Side-chain preferences of a nanobody against a DUF86 domain-containing protein

The target is a DUF86 domain-containing protein, of which the sequence here may represent a single domain. Its site is largely helical, with adjoining loops, and mixes hydrophobic side chains with polar and charged ones.

Target sequence: MKSRLGDKVRLLHIKEAIIEVLSYVDGVNFEAFEANSMIYNASIRQLEVIGEASNRLSEELRKQYPNIPWRQIVGLRNMLIHEYFGVDINIVWDVIRNELPPLLITINEMIDLLEEE

Starting nanobody (VHH) sequence: DVQLVESGGGLVQPGGSLRLSCAASGFTFSEYNMSWFRQAPGKEREFIGAILGAFGSTYYAVSEKGRFTISRDNSKNTLYLQMNSLRPEDTAVYYCAAVDSREFQFGEEFILYWGQGTLVTVSS

A model of the two together, with the target as the first chain:
Amino acid sequence: MKSRLGDKVRLLHIKEAIIEVLSYVDGVNFEAFEANSMIYNASIRQLEVIGEASNRLSEELRKQYPNIPWRQIVGLRNMLIHEYFGVDINIVWDVIRNELPPLLITINEMIDLLEEE
Amino acid sequence: DVQLVESGGGLVQPGGSLRLSCAASGFTFSEYNMSWFRQAPGKEREFIGAILGAFGSTYYAVSEKGRFTISRDNSKNTLYLQMNSLRPEDTAVYYCAAVDSREFQFGEEFILYWGQGTLVTVSS
Repeated sequence: MKSRLGDKVRLLHIKEAIIEVLSYVDGVNFEAFEANSMIYNASIRQLEVIGEASNRLSEELRKQYPNIPWRQIVGLRNMLIHEYFGVDINIVWDVIRNELPPLLITINEMIDLLEEE
Repeated sequence: DVQLVESGGGLVQPGGSLRLSCAASGFTFSEYNMSWFRQAPGKEREFIGAILGAFGSTYYAVSEKGRFTISRDNSKNTLYLQMNSLRPEDTAVYYCAAVDSREFQFGEEFILYWGQGTLVTVSS
């Protein structure tokens, strides 16, 4: 059973990974993202970090934030690009551009609340 | 017991619109990414598009070019496909499909559950 004590460290890892991947795409349009395998492979690595750190959050913490889609976020650890099976690069892009910014706001709020405890 | 049941198919004239529904039961709907496929007579089943379980992001096969809109209502456990500007070549059996939201891949080999399909016929 994952301890509540480690949850702050895991939230910090999530925050840092979100900031990192958002920096990778700063000033980058989709066409450039799709054409640059270093950018999208680094981005997928950070998405995997976010998913793995989220998986290691305590069930107690996750239950306190039921509006966060933890199962889908944890699923980011399984995001793969395969030439034969095809992870759609559009999904990767959409998650980065549309889902990570609001998640970052929520993660910062969670960190702030844990610091008050 | 998981069930996906499509409805809303039928006969429609070219240029018309149709909304398909897929009622889901037997699992926590928001924990699944959902997609639509279709199979025209004599052709391979083809991907139309998908919608993520909780994030709600959508994406579509290139061939659909803005005529189709996928949405979901997690409070009603229902997936929708709005089809506009229908053409005779859209005649097909339409299937909804489900993948665990922990998987971000939508090829047929990743589909856990299939509906039985609903027939859409577009003819003048």

All structures and binding effects described here are computed, and confirming them would take experiments. Numbering is sequential along each chain and follows no antibody scheme. Each trial is compared with the baseline, the best design up to that point.

The first trial combines p.Asp100Asn and p.Phe110Thr in the binder's CDR3 loop. Asp100 forms a salt bridge with target Arg71, while Phe110 has no persistent target contact. The result is a large predicted loss, and the variant cannot be placed reliably on the target. Neutralizing the aspartate may weaken the attraction to Arg71, and removing the aromatic ring may unsettle the loop, but the two effects cannot be separated.

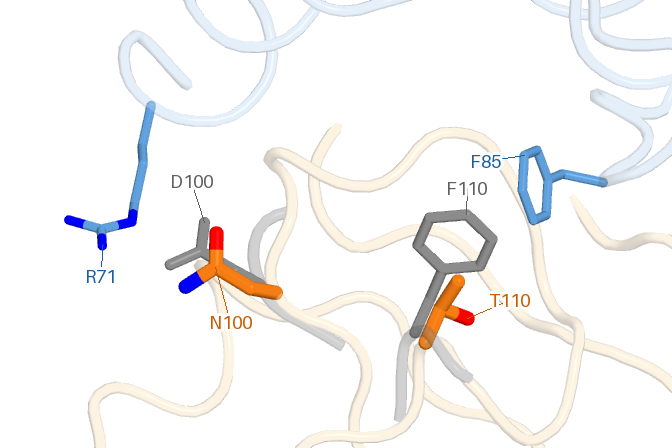
Mutations p.Asp100Asn and p.Phe110Thr are overlaid on the baseline pose near target Arg71 and Phe85, with old side chains gray, new ones orange and target residues blue. Here and below, any dashes link polar atoms that lie close in one sampled model; the text follows the consensus of the predictions, so the two can differ.

The second trial pairs p.Phe104Val with p.Gln105Val. Binder Phe104 rests against target Gly75, Leu76, Met79 and Ile91, whereas Gln105 only grazes target His82 and Phe85. A large predicted loss follows, with no dependable model of the complex. Valine is probably too short to cover the hydrophobic patch beneath the phenylalanine, although the change at 105 may contribute.

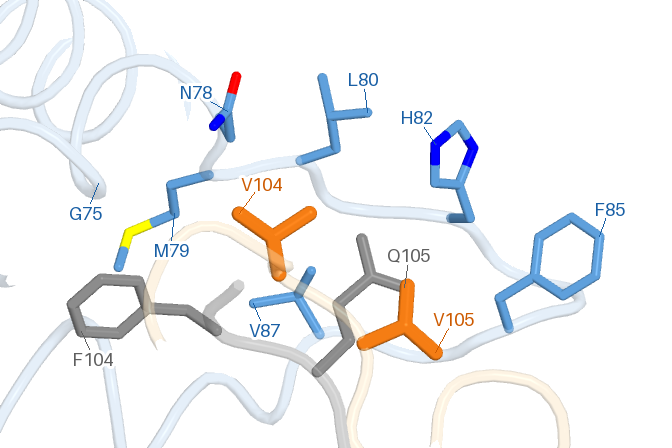
Mutations p.Phe104Val and p.Gln105Val are overlaid on the baseline pose near target Gly75, Met79, His82 and Phe85.

In the third trial, p.Arg102Glu reverses the charge of a CDR3 residue that lies against target Gly75 and the similarly charged Arg71, and makes a backbone hydrogen bond to target Asn78. This brings a predicted loss and leaves the binding geometry uncertain. Glutamate might seem the better neighbour for Arg71, but the fit of the long arginine side chain may matter more than the repulsion.

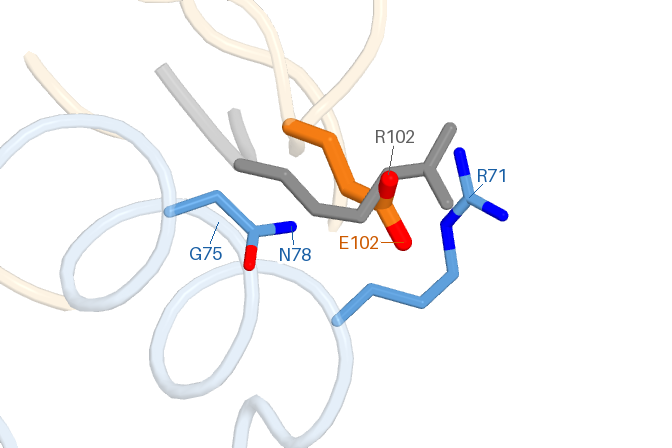
Mutation p.Arg102Glu is shown with target Arg71, Gly75 and Asn78.

The fourth trial applies p.Arg102Pro and p.Gln105Thr, replacing the same arginine and the glutamine at the edge of target His82 and Phe85. The predicted loss is large, and no credible bound arrangement emerges. Proline restricts the backbone and lacks an amide hydrogen, so it could distort CDR3, though the threonine's share is unknown.

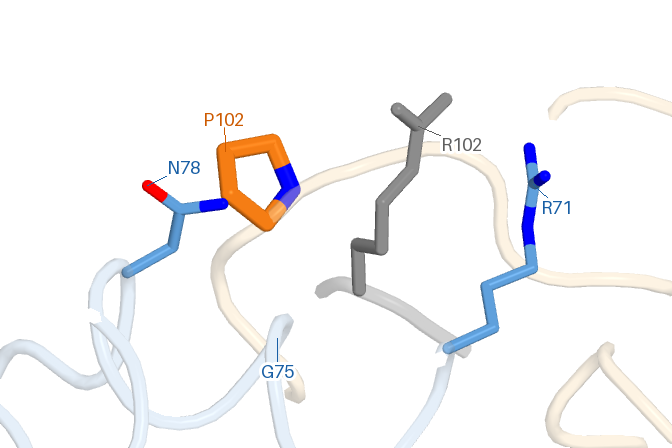
Mutation p.Arg102Pro is overlaid on the baseline pose beside target Arg71, Gly75 and Asn78.

The fifth trial, p.Ser101His, alters a small CDR3 residue that touches target Gln72. It produces a large predicted loss. The new contacts cannot be assigned, but a rigid imidazole ring may fit poorly beside Gln72, which also holds hydrogen bonds from CDR1 and CDR2.

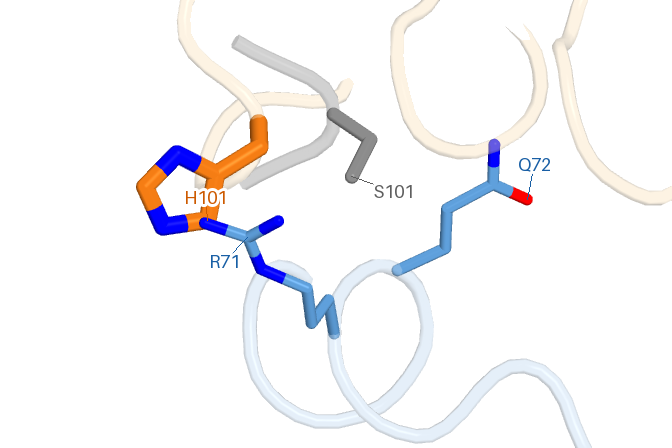
Mutation p.Ser101His is shown with target Arg71 and Gln72.

The sixth trial replaces that serine, still against target Gln72, through p.Ser101Arg. Again there is a large predicted loss without a trustworthy structure. Arginine would add positive charge near target Arg71, and together with the histidine result it suggests that large polar side chains are unsuitable here.

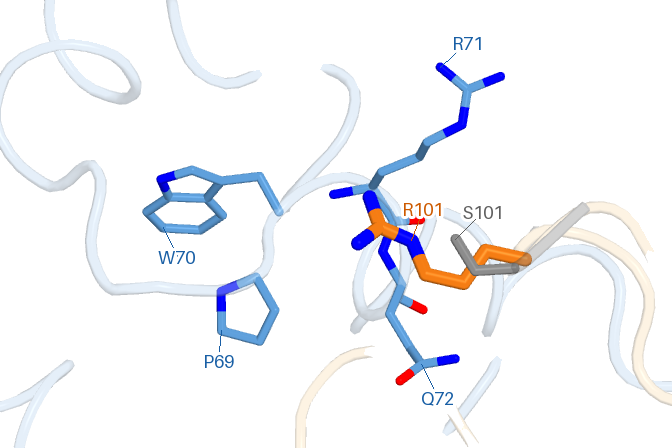
Mutation p.Ser101Arg is overlaid on the baseline pose near target Pro69, Trp70, Arg71 and Gln72.

The seventh trial joins p.Leu52Gly in CDR2 with p.Gln105Trp in CDR3. Leu52 lightly brushes target Gln72 and Val95, much as Gln105 does target His82 and Phe85. Together they give a large predicted loss, and the nanobody's placement becomes uncertain. Glycine may remove support within CDR2, or tryptophan may crowd the target loop.

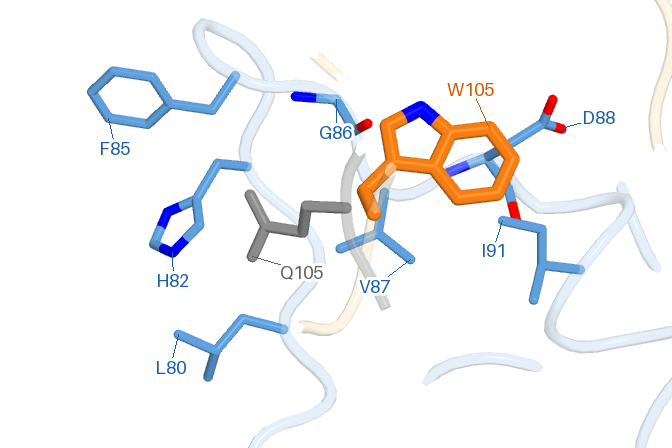
Mutation p.Gln105Trp is overlaid on the baseline pose near target His82, Phe85, Val87 and Ile91.

In the eighth trial, p.Leu52Val shortens the same leucine near target Gln72 and Val95, and p.Phe110Ile replaces a ring with no stable target partner. Here too the predicted loss is large, with no reliable complex. The sparse original contacts do not explain this, though either residue could help shape the binder's loops.

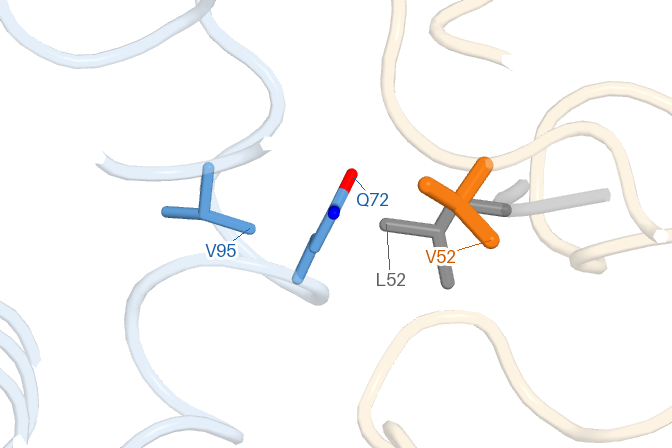
Mutation p.Leu52Val is shown with target Gln72 and Val95.

The ninth trial, still made on the starting design, is p.Ala54Gly in CDR2. Ala54 touches target Pro69 and hydrogen-bonds through its backbone to target Gln72. The mutation yields a predicted gain and enters the baseline. Gly54 keeps the hydrogen bond but gives up Pro69, and binder Leu52 now settles against Gln72. Elsewhere, binder Gly53 loses its backbone bond to Gln72, and binder Ser57 and Tyr59 lose contact with target Asp94 and Asp88, respectively. These contacts alone do not account for the gain; glycine's conformational freedom may let the turn sit with less strain.

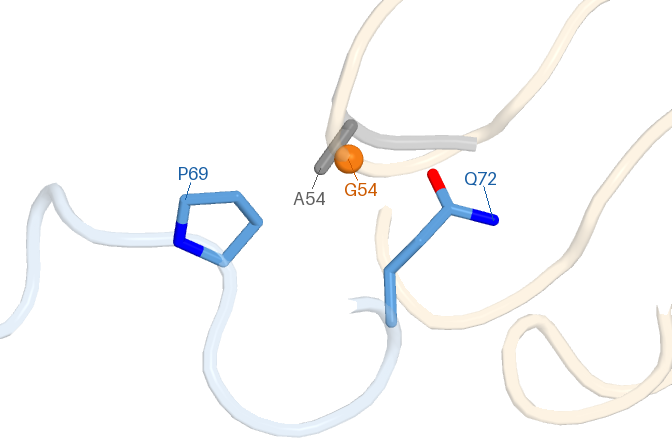
Mutation p.Ala54Gly is shown with target Pro69 and Gln72.

The tenth trial introduces p.Phe104His where the baseline phenylalanine contacts target Gln72, Gly75, Leu76, Met79 and Ile91. A large predicted loss results, and the bound orientation is unresolved. Histidine retains a flat ring but is smaller and more polar, which suggests that this patch needs hydrophobic bulk.

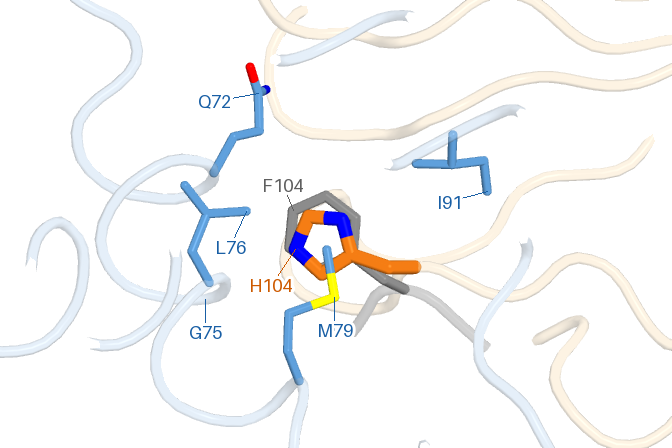
Mutation p.Phe104His is shown with target Gln72, Gly75, Leu76, Met79 and Ile91.

The eleventh trial combines p.Phe55His with p.Phe110Ile. In CDR2, Phe55 nestles among target Pro69, Gln72, Ile73, Val95 and Glu99 and makes a backbone hydrogen bond to Gln72; Phe110 still lacks a consistent partner. The pair incurs a large predicted loss and gives no interpretable interface. A polar ring plausibly suits the partly hydrophobic surroundings of position 55 less well, but p.Phe110Ile also appears in the eighth trial's loss and may share responsibility.

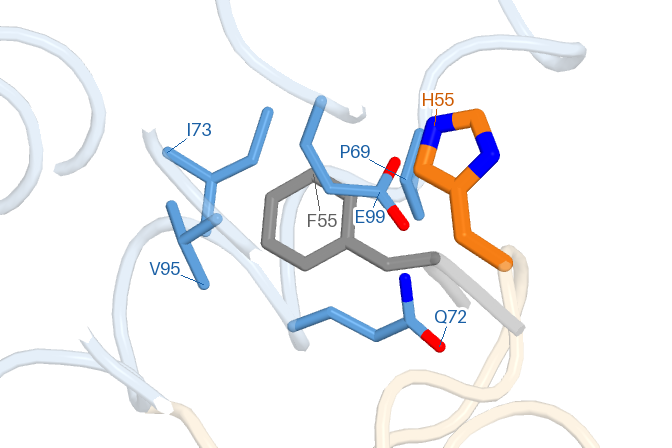
Mutation p.Phe55His is shown with target Pro69, Gln72, Ile73, Val95 and Glu99.

With p.Phe104Arg, the twelfth trial returns to the ring covering target Leu76, Met79 and Ile91. The outcome is a large predicted loss, with no secure placement. Arginine has ample reach, but burying its charge against these nonpolar residues is likely to be costly, in keeping with the histidine result at this position.

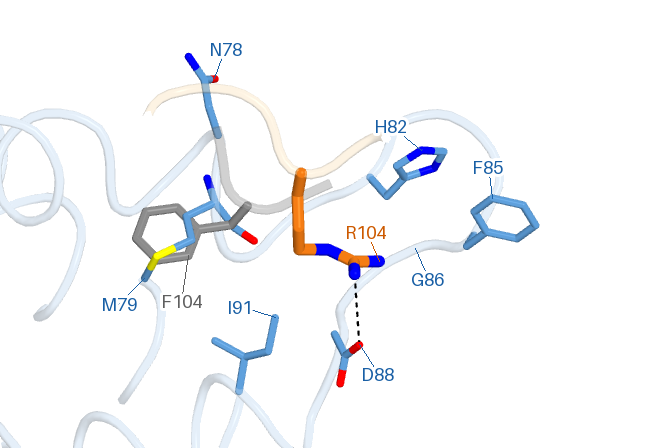
Mutation p.Phe104Arg is shown with target Asn78, Met79, His82, Phe85, Asp88 and Ile91.

The thirteenth trial couples p.Glu31Asp in CDR1 with p.Ser101Ile. Glu31 lies against target Arg71 and forms a salt bridge with it, while Ser101 touches target Gln72 and bonds to it through the backbone. The predicted gain is large, and both mutations join Gly54 in the baseline. Asp31 preserves the salt bridge, and Ile101 keeps the serine's contacts while also reaching Arg71. Farther away, binder Phe47 meets target Phe85, and binder Tyr59 and Glu109 gain hydrogen bonds to target Asp94 and Tyr84, respectively. Binder Ser57 loses its hydrogen bond to target Glu99, and binder Asp100 its salt bridge to Arg71. Isoleucine may offer a compact nonpolar surface that histidine and arginine cannot, and the shorter aspartate may adjust the binder's seating, but neither mutation is tested alone.

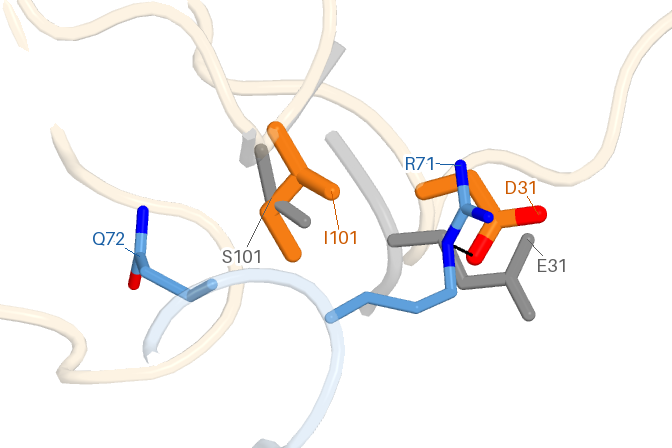
Mutations p.Ser101Ile and p.Glu31Asp are shown with target Arg71 and Gln72.

The fourteenth trial makes p.Ile101Pro and p.Gly107Pro in CDR3. Ile101 contacts target Arg71 and Gln72, with a backbone bond to the latter, and Gly107 skims target Tyr84 and Phe85. This variant shows a large predicted loss. Pro101 retains only the Arg71 contact, and Pro107 has no lasting partner. Binder Arg102 gains a backbone bond to target Asn78, but binder Phe47 leaves target Phe85, and binder Tyr59 loses its contact with target Asn90 and its bond to Asp94. Proline's constrained backbone and missing amide hydrogen may explain the broken bond to Gln72.

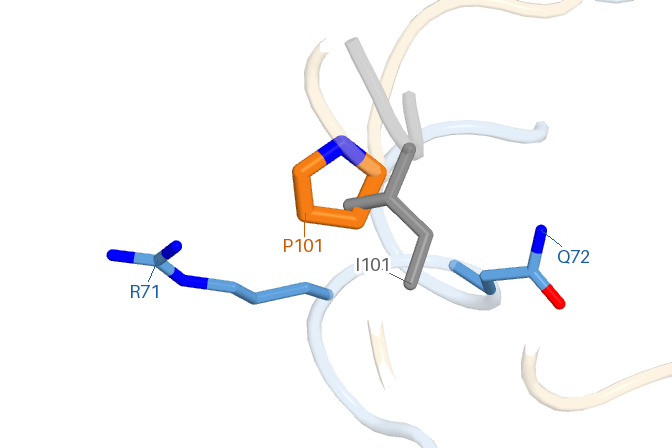
Mutation p.Ile101Pro is shown with target Arg71 and Gln72.

In the fifteenth trial, p.Leu52Tyr replaces the leucine resting on target Gln72, and p.Gly107Asn replaces the glycine near target Tyr84 and Phe85. The combination leads to a large predicted loss. Tyr52 reaches target Ile91 as well as Gln72, and Asn107 makes only glancing contact with Phe85. Meanwhile, binder Phe47 separates from Phe85, and binder Tyr59 loses both packing and hydrogen bonding with target Asp94. Either larger side chain could displace this flank of the interface.

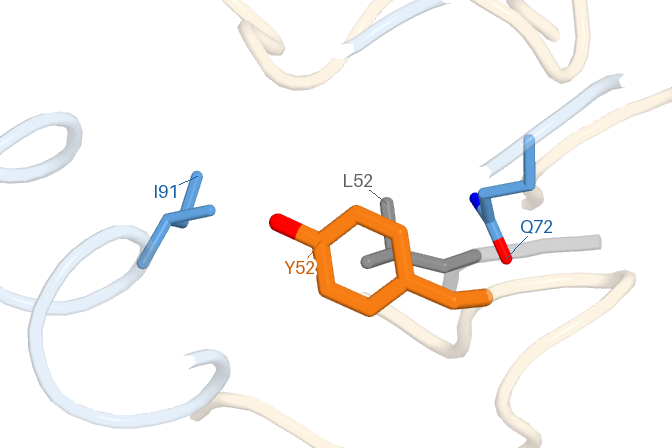
Mutation p.Leu52Tyr is shown with target Gln72 and Ile91.

The sixteenth trial makes p.Gly107Pro alone, at the glycine bordering target Tyr84 and Phe85. It gives a predicted loss. Pro107 now presses against Phe85, but binder Phe47 loses that same partner, and binder Tyr59 again parts from target Asp94. A small, flexible residue at 107 probably allows those contacts to form. The loss is milder than with both prolines, implying that p.Ile101Pro carries a cost of its own in that pair.

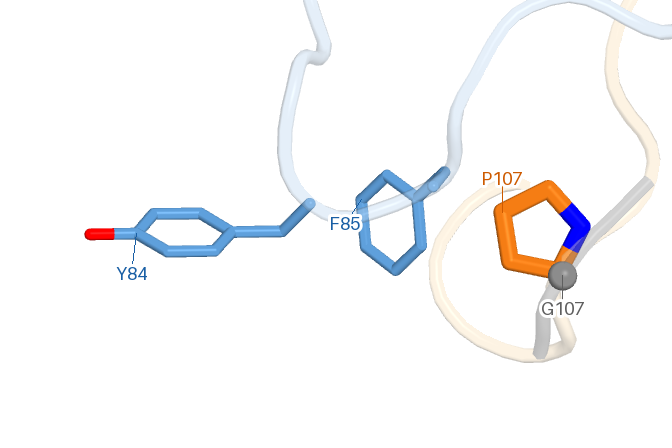
Mutation p.Gly107Pro is shown with target Tyr84 and Phe85.

The best design overall comes from the thirteenth trial. It carries p.Glu31Asp, p.Ala54Gly and p.Ser101Ile, and shows a large predicted gain over the start with a confidently modelled interface.

Final sequence: DVQLVESGGGLVQPGGSLRLSCAASGFTFSDYNMSWFRQAPGKEREFIGAILGGFGSTYYAVSEKGRFTISRDNSKNTLYLQMNSLRPEDTAVYYCAAVDIREFQFGEEFILYWGQGTLVTVSS

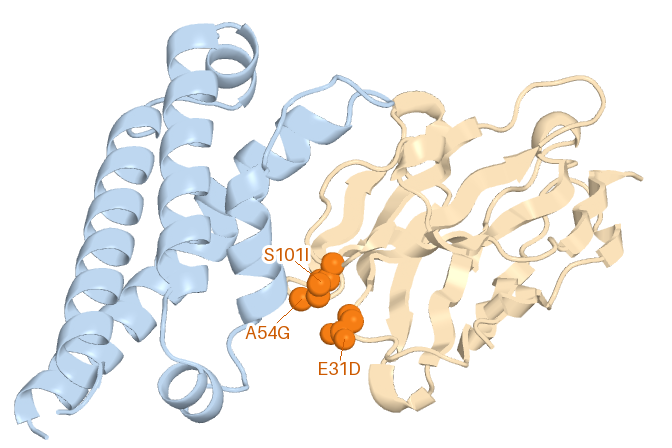
The whole final complex is shown with the target pale blue, the binder pale orange and the side chains that differ from the start as orange spheres.

Against this target, the predictions favor hydrophobic rings on the helical surface: binder Phe104 over target Leu76, Met79 and Ile91 and, on less direct evidence, binder Phe55 among target Pro69, Ile73 and Val95. Target Gln72 is the polar hub, bonded by binder Asn33 and the backbones of residues 54, 55 and 101, with glycine preferred to alanine at 54. Target Arg71 is best served by a short acid at binder position 31 together with a branched aliphatic residue at 101, while arginine is retained at 102 despite its charge. On the other flank, the favored design sets binder Phe47 against target Phe85, Tyr59 against target Asp94, and Gln105, Glu109 and Phe110 against target Tyr84, with glycine kept at 107.

The predictions disfavor polar or charged replacements at binder position 104, histidine or arginine at 101, glutamate at 102, and proline at the CDR3 positions tried. Changes to binder Leu52, Phe55, Asp100, Gln105 and Phe110 occur only in pairs with predicted losses, so keeping these residues is prudent, although their individual importance remains unresolved.